The target was the uncharacterized protein ssr2439 from Synechocystis sp.

Target sequence: MQAQTFSHLHSQSSQRTTEVTLYLTIPESYRQEPIVTQLVSRYQLQVNILAATLGTNGGQGQFKLTLIGHAQAINNALAYLEQLQVTIVLDQESDGW

Starting binder: MLKRYRWRAKFRDKKTGKIIREVSPYAFETPVEAFQNAVDYIEEKEGKGLEVLTLVLFQVKQQ

Predicted starting complex, target first:
């Protein structure tokens, strides 16, 4: 099977490779949770970490991630993130928009 | 349920090179719903000669 490359699959209809960018706030209680690793290994996504900020006091992490993969895989990953109550943070519209 | 998630996307018109910016017309209760709406929108626009450049999901304040 041809690799799940972005350029190969974007010519497919509803199952094409898609990418979506999110900002996440990961609570301190999940600091030991390998969330990015789970996105890659369990949901078979490519994940680009565009920015990461660790809170010095609160322990929360803020991450800007791009998820790359099939739409269904991204759907499953979004449900996983919601189950963990990881917050998708308000993105600034003027920030490179 | 609260509708807290929207999407925004940037497209390039393949014919003119123009950059077109869109935001979902309303908010959704879950990130999954927002993403599905965005995918449907993108597929429709790609059938009309647009190329998606970015897709962003974000949370809005409660309305």
């Amino acid at each position: 099977m041809q690799a799940q490359t972005f350029s190969h699959l974007h010519s497919q209809s509803s199952q094409r490779t898609t990418e979506v960018t999110l900002y996440l706030t990961i609570p301190e209680s999940y600091r030991q949770e390998p969330i990015v690793t789970q996105l890659v290994s369990r949901y078979q996504l490519q994940v680009n970490i565009l920015a990461a900020t660790l809170g010095t006091n609160g322990g929360q992490g803020q991450f800007k991630l791009t998820l790359i993969g099939h739409a269904q895989a991204i759907n499953n990953a979004l449900a996983y993130l919601e189950q963990l109550q990881v917050t998708i943070v308000l993105d600034q519209e003027s920030d490179g928009w | 349920m609260l509708k807290r998630y929207r999407w925004r996307a940037k497209f390039r018109d393949k014919k003119t090179g123009k950059i077109i910016r869109e935001v979902s017309p309303y908010a959704f209760e879950t990130p999954v719903e927002a993403f599905q709406n965005a995918v449907d929108y993108i597929e429709e626009k790609e059938g009309k000669g647009l190329e998606v450049l970015t897709l962003v999901l974000f949370q809005v304040k409660q309305q």

Every structure and binding outcome here was computed, and nothing was measured.

## Trial 1: F35M/E46Y

All told, F35M/E46Y was predicted to bind far more weakly than the starting design, which remained the incumbent. On the binder's helix, F35 had nestled among target residues T18, V20, A71, I74, N75 and L78, while E46 formed a salt bridge with target R16. The variant could not be placed reliably. Losing the broad aromatic ring, the charge pair or both may have been responsible.

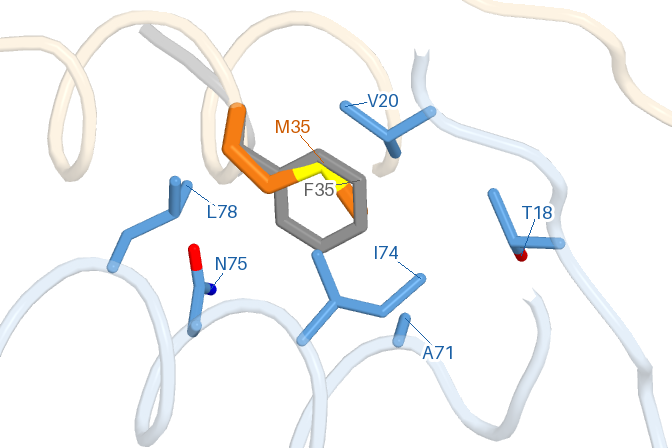
F35M beside target V20, I74 and L78, with the old side chain gray, the new one orange and target residues blue. Throughout, dashed lines are the polar contacts of just the one model drawn; the text counts only contacts that most of the models share.

## Trial 2: P31A/V56T

Next to the incumbent, P31A/V56T was modelled as binding about equally well, and was not kept. Binder helix position 31 traded packing against target L78 and I88 for a backbone hydrogen bond to E82. On the binder's third strand, position 56 kept target T21 and exchanged D91 for Y23 and E93.

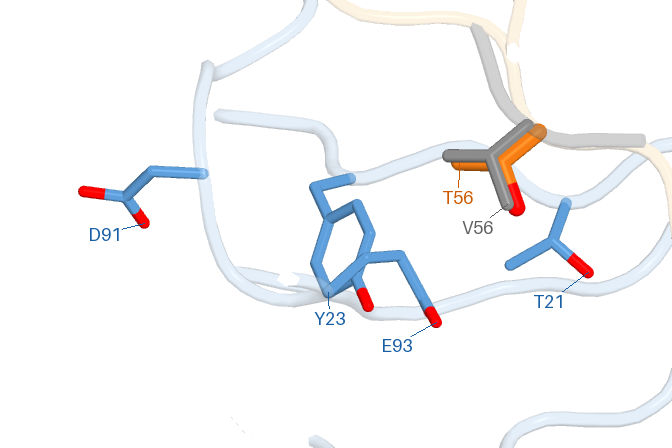
V56T with target T21, Y23, D91 and E93.

## Trial 3: I42D

The I42D variant roughly kept its predicted affinity, so the incumbent stayed. This helix position only grazed target R16 with either side chain, which may explain why a complementary negative charge added little.

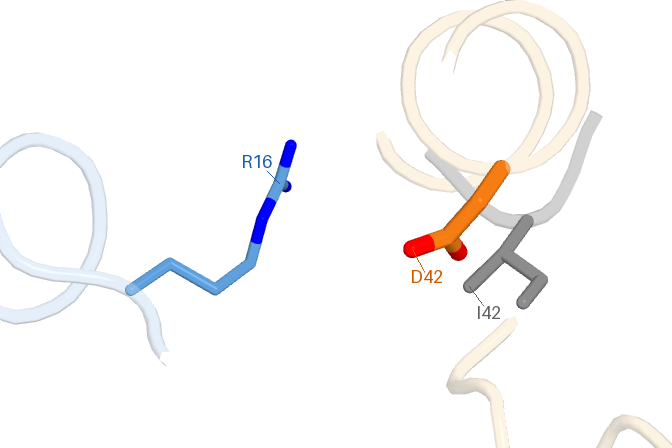
I42D near target R16.

## Trial 4: R8F/T30M

With R8F/T30M, the prediction was weaker binding. On the binder's first strand, F8 still lay against target W97 but could not reproduce arginine's salt bridge to D91. Binder loop position 30 kept touching target E82. The pose shifted, and binder K10 and R21 lost their packing against W97. Neither change could be blamed alone, and both were dropped.

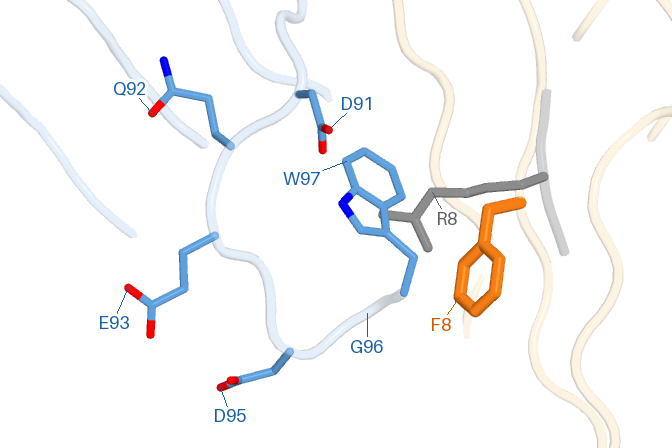
R8F with target D91, G96 and W97.

## Trial 5: R8K/L57I

Overall, R8K/L57I was expected to bind much like the incumbent, which stayed. Lysine preserved the positive charge and the salt bridge to target D91. On the third strand, I57 lost target L22 and L78 but retained V20 and the backbone hydrogen bond with T21, suggesting some freedom in side-chain shape while the strands stayed paired.

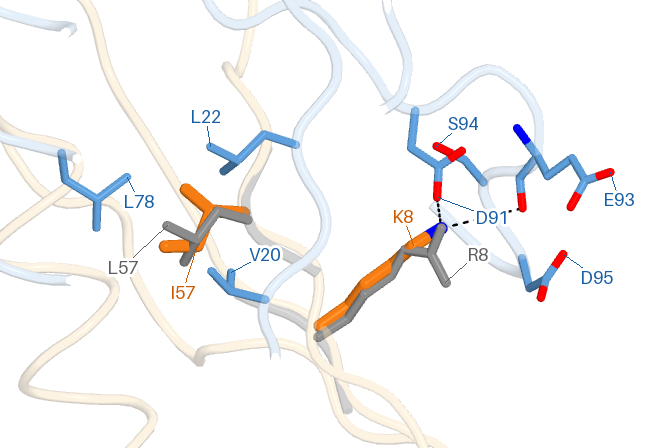
R8K/L57I with target V20, L22, L78, D91 and E93.

## Trial 6: V32W/L57M

Compared with the incumbent, V32W/L57M was predicted to bind worse and was discarded. On the helix, W32 kept valine's contacts with target N75, L78 and A79 and added E82. M57 lost target L22, but so had I57 without evident cost. That cast suspicion on the bulky tryptophan, though it was never tested alone.

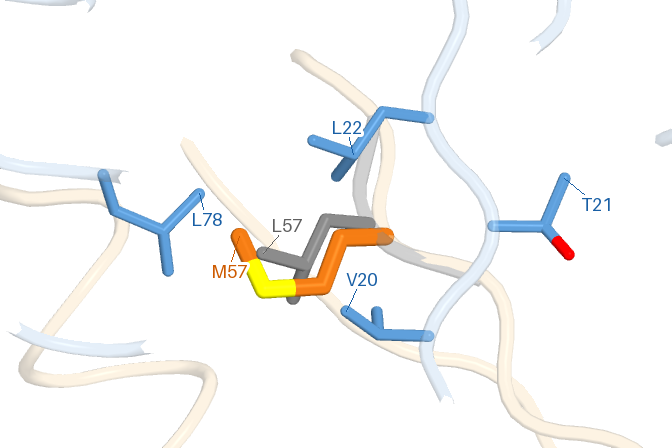
L57M with target V20, T21, L22 and L78.

## Trial 7: T30K

The T30K variant held about the same computed affinity and was not adopted. Lysine offered a positive charge beside target E82, but simply rested against it as threonine had, without forming a salt bridge.

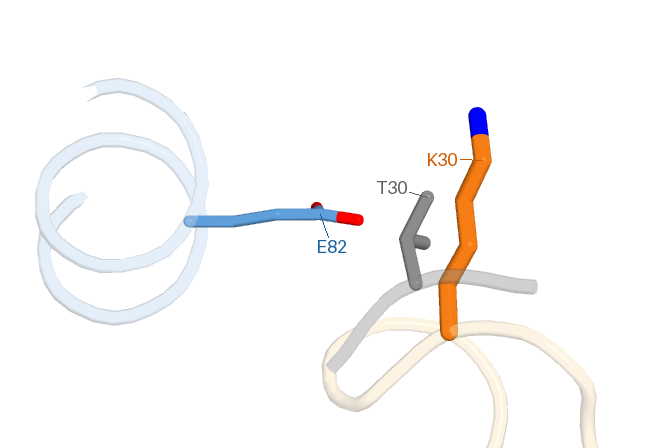
T30K beside target E82.

## Trial 8: V56Q

For V56Q, the verdict was slightly better predicted binding, making it the new incumbent. Glutamine stayed against target T21 and let go of D91, while farther along the strand, binder Q59 gained packing against target I88. A longer polar side chain may have suited this spot, though the contacts offered no clear reason.

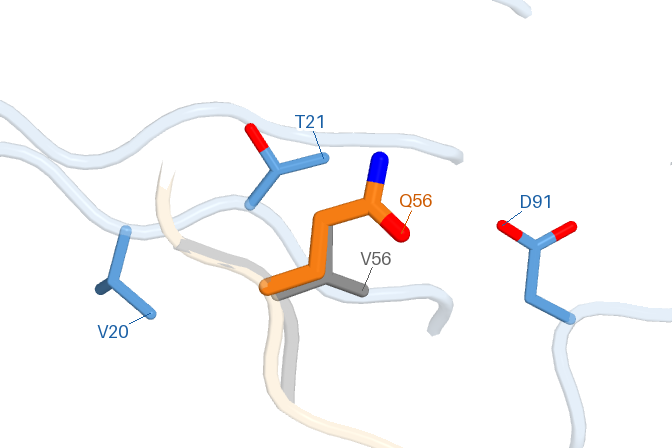
V56Q with target V20, T21 and D91.

## Trial 9: R8M/V32L

Taken together, R8M/V32L made predicted binding far weaker and was rejected. In the incumbent, binder R8 had leaned on target W97, and binder V32 on target L78 and A79. The variant had no dependable pose to inspect. Like earlier setbacks, it removed the charge at 8 and enlarged 32, so either could have mattered.

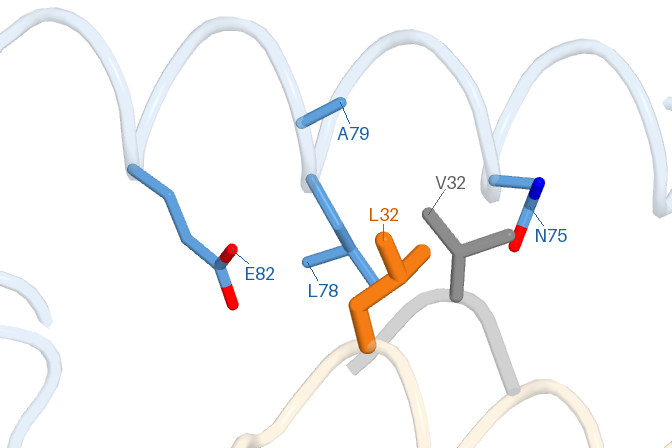
V32L with target N75, L78, A79 and E82.

## Trial 10: Q59K

Against the incumbent, Q59K was modelled as binding about as well, and was set aside. Glutamine had packed against target I88, whereas lysine only brushed T87, I88 and L90. New polar contacts from binder R8, including a salt bridge to target D95, may have compensated.

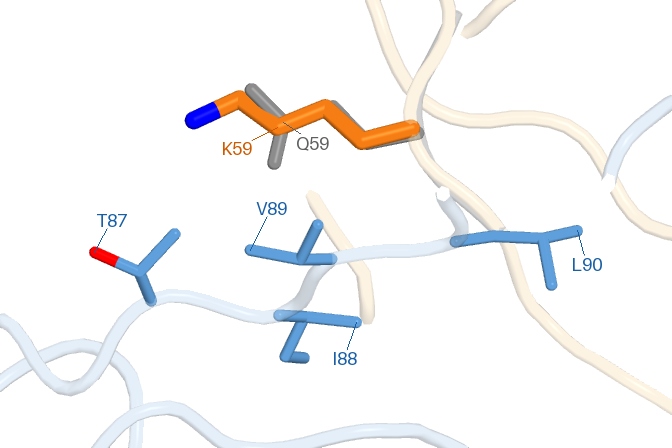
Q59K with target T87, I88, V89 and L90.

## Trial 11: Q36E/Q56E

The Q36E/Q56E variant gained predicted affinity and became the incumbent. Both changes replaced a neutral amide with a similarly sized carboxylate. On the helix, position 36 went from touching target N75 to hydrogen bonding with it, while E56 stayed against target T21. Glutamate is a good acceptor for asparagine's amide hydrogens, which may have helped, but neither change was isolated.

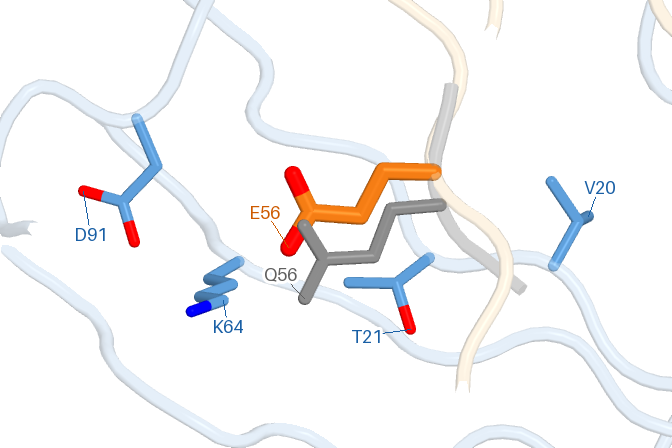
Q56E with target V20, T21, K64 and D91.

## Trial 12: Q59E

For Q59E, the computed result was weaker binding, so glutamine stayed. By now, binder Q59 shared a backbone hydrogen bond with target I88. Glutamate lost it and merely skimmed target T87 through L90. A negative charge plausibly sat poorly beside that largely hydrophobic stretch.

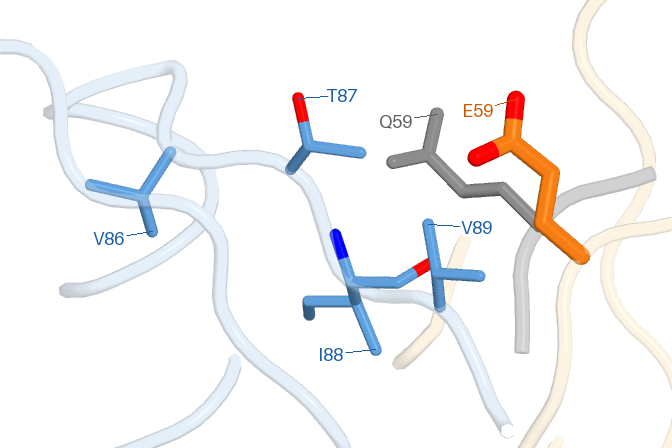
Q59E with target V86, T87, I88 and V89.

## Trial 13: P31L/E44Y

All told, P31L/E44Y was predicted to bind slightly more strongly, and both changes were kept. L31 retained target L78 and E82, reached I88 and made a backbone hydrogen bond to E82, which binder Y5 also engaged. Leucine offers more hydrophobic reach than proline, plus a backbone NH. Position 44 had no lasting target contact before or after, making P31L the likelier, though unproven, contributor.

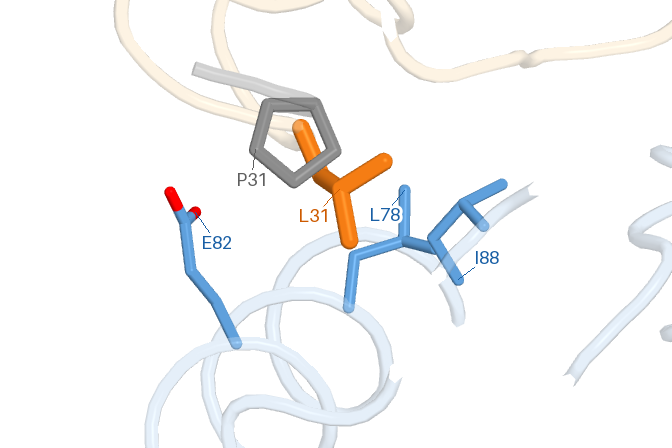
P31L with target L78, E82 and I88.

## Trial 14: L31P/E56V

Next to the incumbent, L31P/E56V was expected to bind worse and was dropped. Both changes restored starting residues. P31 kept only target I88, and binder Y5 also lost its hold on target E82. V56 touched target T21 and Y23. The result fit the earlier gains at these positions without separating their contributions.

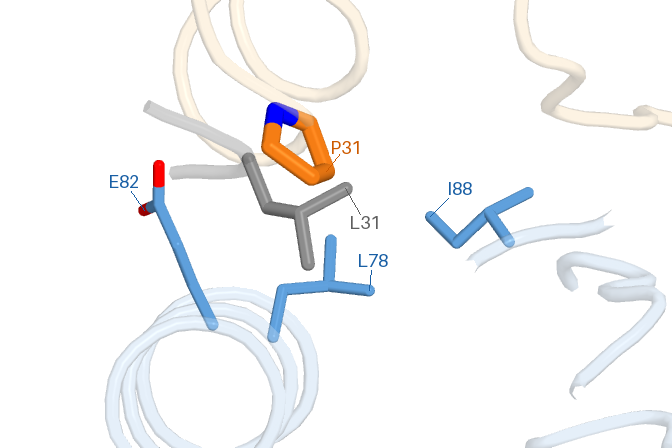
L31P with target L78, E82 and I88.

## What the predictions favored

The best design came from trial 13 and carried P31L/Q36E/E44Y/V56E. It was predicted to bind far better than the start, with moderate confidence in the modelled interface.

Final binder: MLKRYRWRAKFRDKKTGKIIREVSPYAFETLVEAFENAVDYIEYKEGKGLEVLTLELFQVKQQ

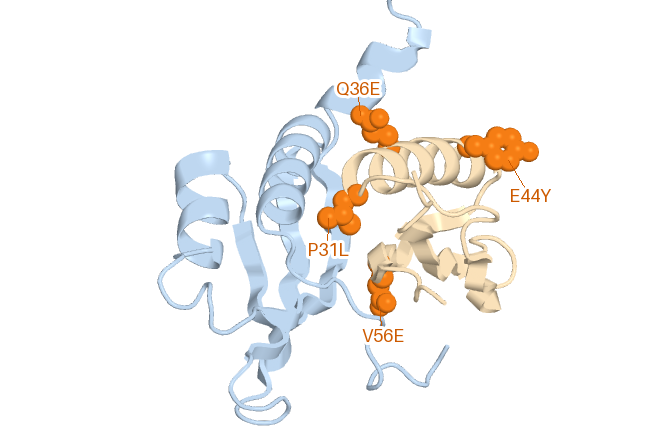
The final complex, with the target pale blue, the binder pale orange and the P31L/Q36E/E44Y/V56E side chains as orange spheres.

The predictions favored a binder helix with a hydrophobic face around target L78: leucine at 31, a compact valine at 32 and an aromatic ring at 35. Polar contacts bordered it, pairing binder Y5, E36 and E46 with target E82, N75 and R16, respectively.

They also favored a third strand joined backbone to backbone with the target, through binder L55 and L57 to target T21 and binder Q59 to target I88. Hydrophobic side chains at 55, 57 and 58 covered target V20, L22 and L90, while 56 did best long and polar. Binder R8, K10 and R21 laid long, basic side chains against target W97.

The predictions argued against an acid at binder position 59. Less certainly, because these changes came in pairs, they discouraged enlarging V32, removing the positive charge at 8, restoring proline at 31, or replacing F35 and E46.